# An antibody Fv against the protein component of ribonuclease P

The target was the protein component of bacterial ribonuclease P, the enzyme that trims the 5′ leader from precursor transfer RNA. The site took in its C-terminal tail and neighbouring helices, loops and strands, a surface bearing both acidic and basic side chains.

Target sequence: MLPRGNRLTSKRDFERVKQKGTLFNKGSIGLSVYNRGDQKPTRVGIIVSLKVSKKAVDRNKIKRMIRESIRRKLDSFKKGYDIVFLTKTSIIDKDSKSVDGNIANLLERGGLVEK

Starting Fv: VH: EVQLQESGPSLVKPSQTLSLTCSVTGDSITIFKWSWIRKFPGNKLEYMGYIKRGDKKDYHPSLKSRISITRDTSKNQYYLQLNSVTTEDTATYYCASLMRGVWGAGTTVTVSS VL: DIVLTQSPATLSVTPGDSVSLSCRASQSVDDRLHWYQQKSHESPRLLIKYATLRHSGIPSRFSGSGSGTDFTLSINSVETEDFGMYFCQQSNSDLDTFGGGTKLEIK

All structures and binding outcomes described here were computed, and none was measured. Binder residues carry H: for the heavy chain or L: for the light chain, while target residues have no prefix. Numbering is sequential along each chain and follows no antibody scheme. Each variant was made from the incumbent, the best design up to that point.

## The loops around Glu114 and Lys115

The first variant had glutamate in place of H:Phe32, which lay against Glu114, and asparagine in place of H:Arg53, which hydrogen-bonded to the backbone of Asp75. Predicted binding was about the same, and the starting design stayed. H:Glu32 formed a salt bridge with Lys78 but sat near the like charge of Glu114, while H:Asn53 found no lasting partner. Gains and losses may have cancelled.

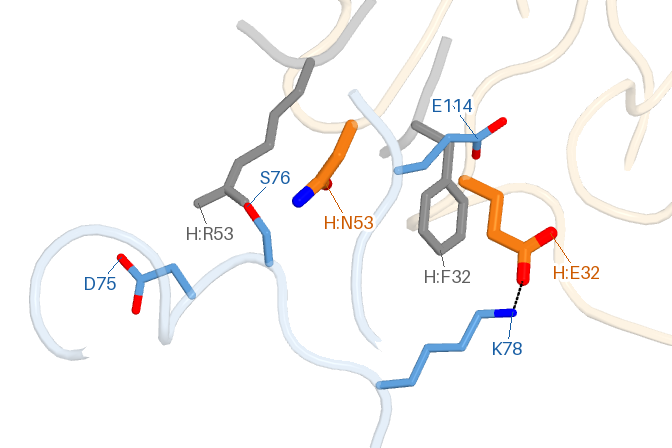
Glutamate in place of H:Phe32 and asparagine in place of H:Arg53, with old side chains gray, new ones orange, and target residues Asp75, Ser76, Lys78 and Glu114 blue. These views use one predicted model apiece and draw its polar contacts as dashes; the text counts only contacts that most of the models share.

Next came glutamine in place of H:Ile31 in CDR-H1 and tyrosine in place of L:Asp96 in CDR-L3. Neither original residue had a steady contact with the target. The pair was predicted to improve binding, and this variant became the incumbent. L:Tyr96 hydrogen-bonded to the backbone of Lys115, and L:Asp94 gained a salt bridge to the same residue. Since H:Gln31 remained unengaged, the tyrosine's longer reach is the likelier explanation, although the mutations were not tested apart.

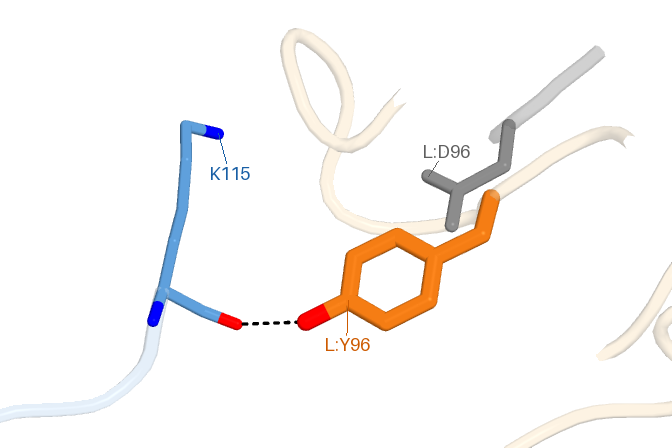
Tyrosine in place of L:Asp96, shown with Lys115.

Proline in place of L:Leu53, which rested on Arg109, was then combined with tryptophan in place of L:Tyr96, the partner of the Lys115 backbone. This variant came out behind in the prediction. The proline lost touch with Arg109, the tryptophan only grazed Lys115, and the salt bridges from H:Arg100 to Glu114 and from L:Asp94 to Lys115 disappeared. The larger ring probably could not reproduce the bond made by the tyrosine hydroxyl.

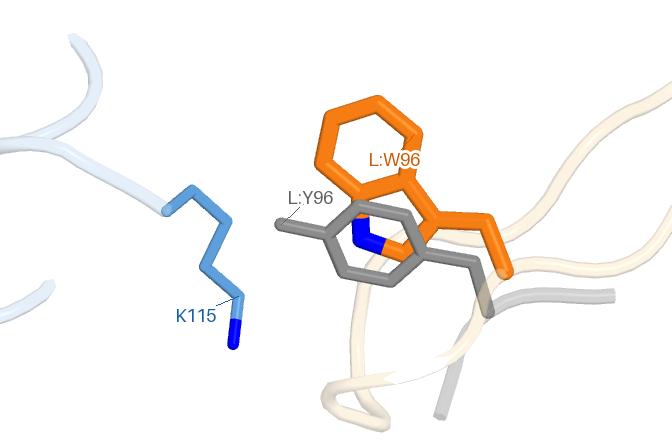
Tryptophan in place of L:Tyr96, shown with Lys115.

Another variant put leucine in place of both L:Ser91, which brushed Lys115, and L:Tyr96, which bonded to its backbone. It was a poorer predicted binder and was set aside. L:Leu91 packed against Lys115, but L:Leu96 made no stable contact, and the same salt bridges were lost again. Added nonpolar contact apparently did not repay the loss of polar bonds to the tail.

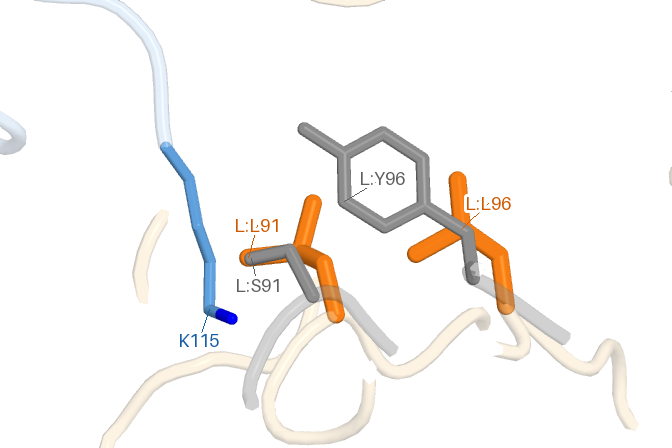
Leucines in place of L:Ser91 and L:Tyr96, shown with Lys115.

## CDR-H1 at the tail and CDR-L2 at the helix

Arginine in place of H:Lys33, whose backbone bonded to Glu114, came with phenylalanine in place of L:Tyr50, which lay across Glu108 and Arg109 and hydrogen-bonded to the former. The predicted effect was positive, and both mutations were carried forward. H:Arg33 packed against Glu114 and bonded to the backbone of Lys115, while L:Phe50 kept the ring's packing without the hydrogen bond. The hydroxyl thus seemed dispensable, and the arginine's hold on the tail may have outweighed the loss of the L:Asp94 salt bridge.

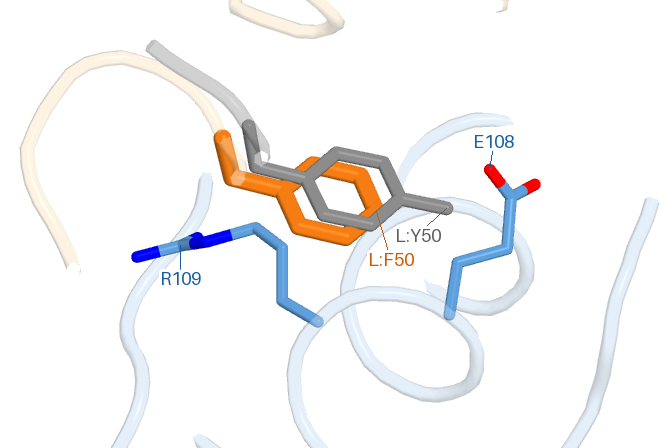
Phenylalanine in place of L:Tyr50, shown with Glu108 and Arg109.

In this incumbent H:Phe32 touched Phe77, Lys78 and Glu114, and L:Leu53 touched Phe24. A variant with leucine in place of H:Phe32 and glutamate in place of L:Leu53 was superior by the score and took over as incumbent. H:Leu32 settled against Lys78, Val113 and Glu114, and L:Glu53 paired with Arg109, which lost its bridge to L:Asp31. Nearby, H:Asp27 gained a salt bridge to Lys78, and H:Gln31 engaged Lys78 and the backbone of Lys79. Charge pairing and a closer fit of CDR-H1 could both have contributed.

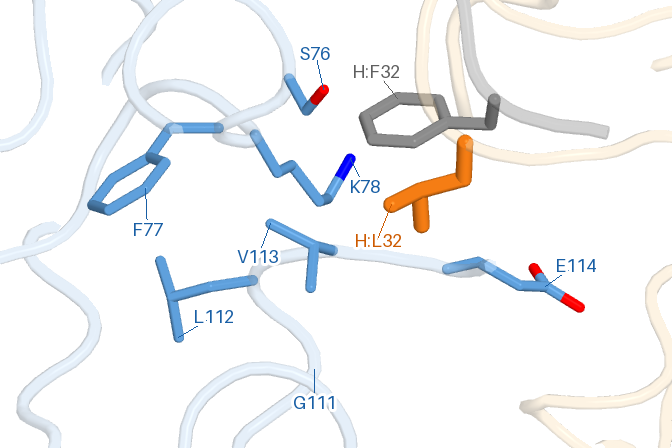
Leucine in place of H:Phe32, with target residues including Phe77, Lys78, Val113 and Glu114.

## Glu108, Lys26 and the approach to the tail

Leucine in place of H:Lys52, which only skimmed Glu114 and Lys115, was paired with glutamine in place of L:Arg32. That arginine formed a salt bridge with Glu108 and lay against Lys115 despite their like charges. The mutations were predicted to impair binding greatly and were dropped. H:Leu52 stayed as marginal as the lysine, whereas L:Gln32 kept only a hydrogen bond to Glu108. The lost charge pair is the most plausible cause.

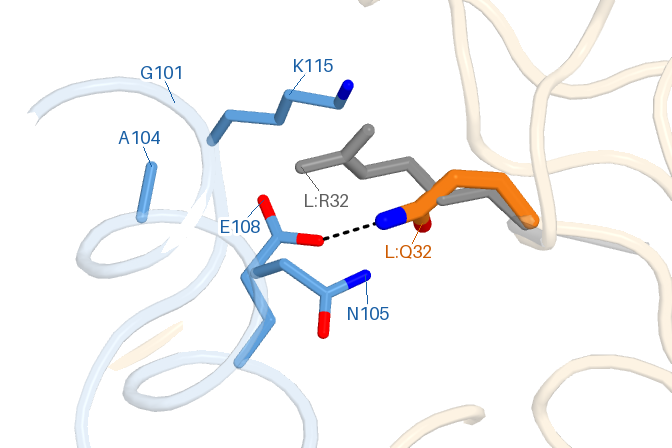
Glutamine in place of L:Arg32, with target residues including Asn105, Glu108 and Lys115.

The next variant had tyrosine in place of H:Met99, which lay along Glu108, Gly111 and Glu114, and threonine in place of L:Asp31, which paired with Lys26 and hydrogen-bonded to Asn105. It came out far behind the incumbent in the prediction. Of the methionine's partners H:Tyr99 retained only Gly111, L:Thr31 was disengaged, and L:Asp30 also lost its bridge to Lys26. Either the release of Lys26 or a rigid ring replacing a pliable chain could account for the decline.

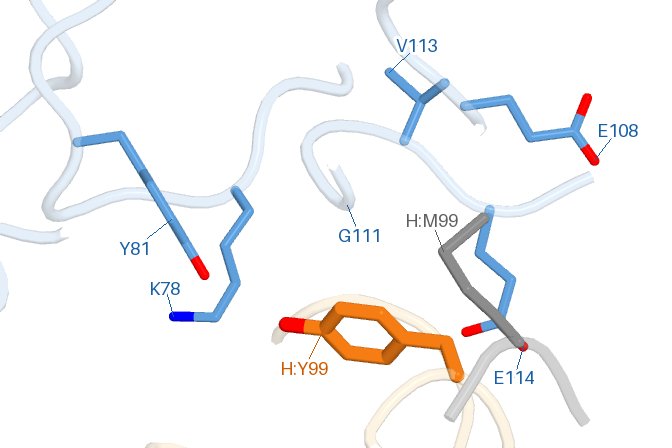
Tyrosine in place of H:Met99, with target residues including Glu108, Gly111 and Glu114.

Alanine in place of H:Leu32, which contacted Lys78, Val113 and Glu114, accompanied phenylalanine in place of L:Ser91, at the fringe of Lys115. The predicted effect was strongly negative, so the incumbent stood. H:Ala32 scarcely reached Glu114, and L:Phe91 made only glancing contact with Glu108 and Lys115. Glu114 also lost its packing with H:Arg33 and the hydrogen bond it had by then acquired from L:Tyr96. Alanine was probably too small, though added bulk at L:91 may have shared the blame.

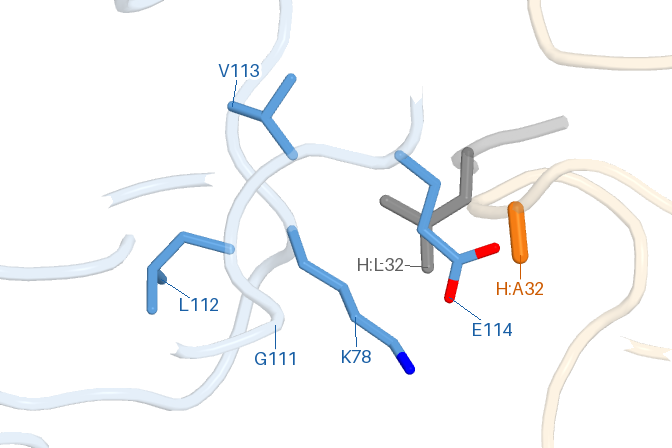
Alanine in place of H:Leu32, with target residues including Lys78, Val113 and Glu114.

Histidine in place of H:Met99, the neighbour of Glu108, Gly111 and Glu114, was tried with glutamate in place of L:Asp30, a partner of Lys26. The prediction was essentially unchanged, and neither mutation was kept. H:His99 packed against Glu114 and hydrogen-bonded to it, while L:Glu30 did not sustain the salt bridge. The new bond may have offset the losses, or that bridge may have mattered little.

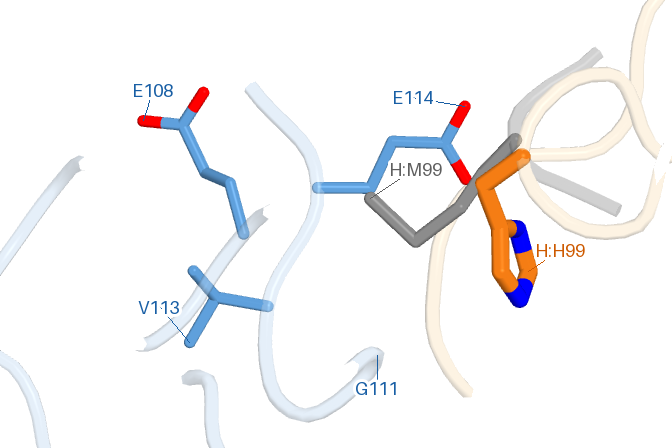
Histidine in place of H:Met99, shown with Glu108, Gly111, Val113 and Glu114.

## The stretch from Asp75 to Lys79

H:Gln31 touched Lys78 and bonded to the backbone of Lys79, while H:Arg53 lay on Asp75 and Ser76 and bonded to the backbone of Asp75. With tryptophan in place of H:Gln31 and glutamate in place of H:Arg53, the variant was about level by the score, and the incumbent remained. The tryptophan spread over Ser76, Lys78 and Lys79, and the glutamate hydrogen-bonded to Ser76. This edge appeared to accept quite different chemistries.

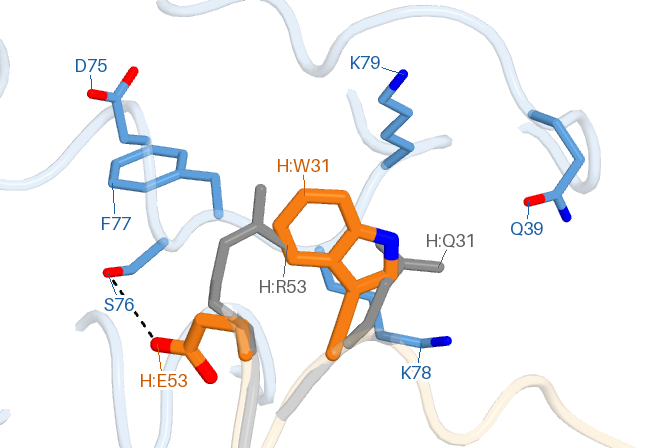
Tryptophan in place of H:Gln31 and glutamate in place of H:Arg53, with target residues including Asp75, Ser76, Lys78 and Lys79.

Serine in place of H:Asp27, which paired with Lys78, was joined by methionine in place of L:Tyr96, which bonded to Glu114. The result was a much poorer predicted binder and was discarded. Neither new residue held a contact, and H:Gln31 and H:Leu32 also came away from Lys78. The aspartate may have anchored CDR-H1, but its effect cannot be separated from the loss of the tyrosine.

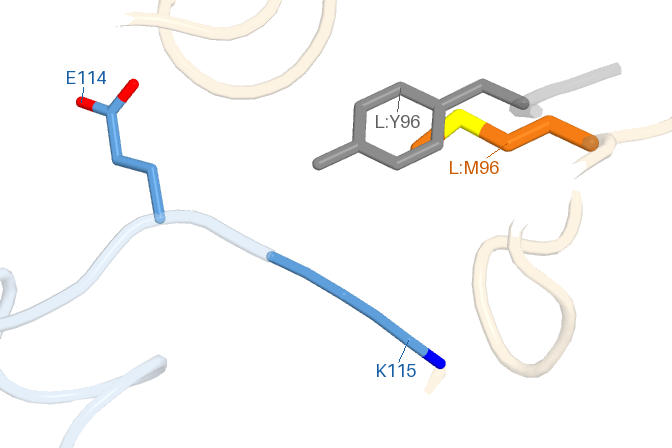
Methionine in place of L:Tyr96, shown with Glu114 and Lys115.

## The tail backbone and the helix face at Glu108 and Arg109

H:Arg33 held Glu114 and the backbone of Lys115, and L:Phe50 covered Glu108 and Arg109. Tryptophan in place of H:Arg33, with asparagine in place of L:Phe50, was predicted to impair binding severely and was not adopted. The complex could not be modelled reliably, so no new contacts explain the result.

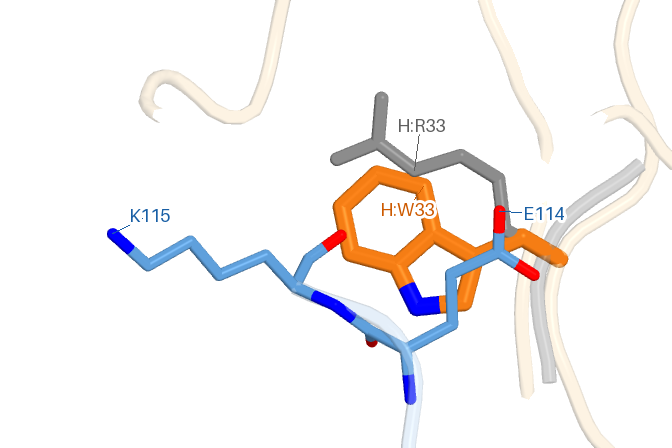
Tryptophan in place of H:Arg33, with the variant laid onto the incumbent's pose beside Glu114 and Lys115.

A further variant had valine in place of H:Arg33 at the tail and leucine in place of L:Phe50 on the helix. It too was far inferior to the incumbent by the score. Its placement on the target was again uncertain. Together these variants suggest that the arginine, the aromatic ring or both helped to seat the Fv.

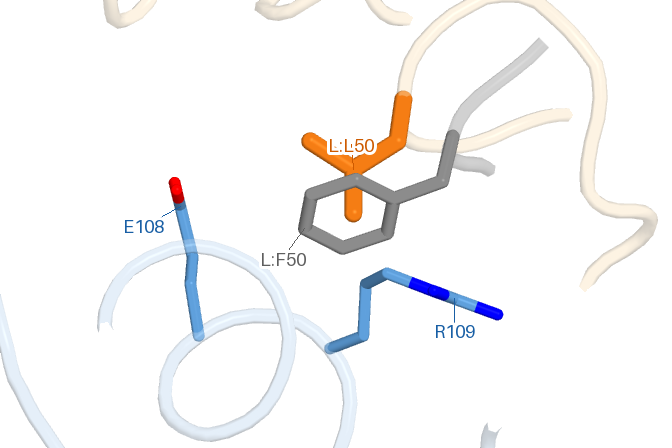
Leucine in place of L:Phe50, shown with Glu108 and Arg109.

Phenylalanine in place of L:Arg32 and leucine in place of L:Glu53 changed the salt-bridge partners of Glu108 and Arg109, respectively. The predicted effect was negative, and the incumbent was retained. L:Phe32 packed against Asn105 and Glu108, while L:Leu53 hardly met Arg109. Nonpolar contact seemed an inadequate substitute for complementary charge on this helix.

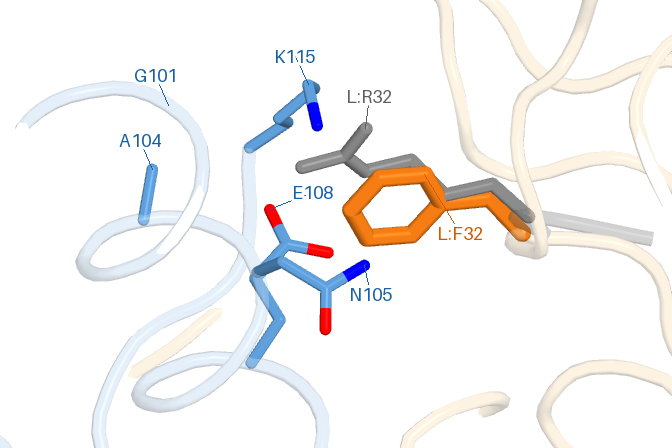
Phenylalanine in place of L:Arg32, with target residues including Asn105, Glu108 and Lys115.

## The interface as a whole

The best design was the sixth variant, which had accumulated H:Gln31, H:Leu32, H:Arg33, L:Phe50, L:Glu53 and L:Tyr96. It was a far better predicted binder than the starting Fv, and its interface was modelled with confidence.

Final Fv: VH: EVQLQESGPSLVKPSQTLSLTCSVTGDSITQLRWSWIRKFPGNKLEYMGYIKRGDKKDYHPSLKSRISITRDTSKNQYYLQLNSVTTEDTATYYCASLMRGVWGAGTTVTVSS VL: DIVLTQSPATLSVTPGDSVSLSCRASQSVDDRLHWYQQKSHESPRLLIKFATERHSGIPSRFSGSGSGTDFTLSINSVETEDFGMYFCQQSNSDLYTFGGGTKLEIK

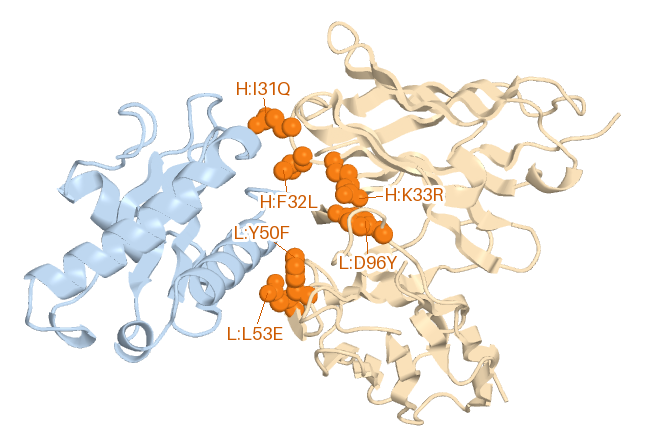
The final complex, with the target pale blue, the binder pale orange and the side chains that differ from the start as orange spheres.

Because mutations came in pairs, the preferences at single positions remain inferences. At the tail, the predictions favored long hydrogen-bond donors, arginine at H:33 and tyrosine at L:96, supported by the medium-sized nonpolar side chains of H:Leu32 and H:Met99. On the helix they favored an aromatic ring at L:50 flanked by matching charges, L:Arg32 for Glu108 and L:Glu53 for Arg109. Aspartates at H:27 and L:31 suited Lys78 and Lys26.

Positions H:31, H:53 and L:30 appeared tolerant, and histidine seemed acceptable at H:99. The predictions disfavored variants that put neutral residues in place of those matching charges, replaced L:Tyr96, or gave up H:Arg33 and the L:50 ring together. Designs with alanine at H:32, tyrosine at H:99 or a bulky nonpolar residue at L:91 also fell behind, so those choices are best avoided.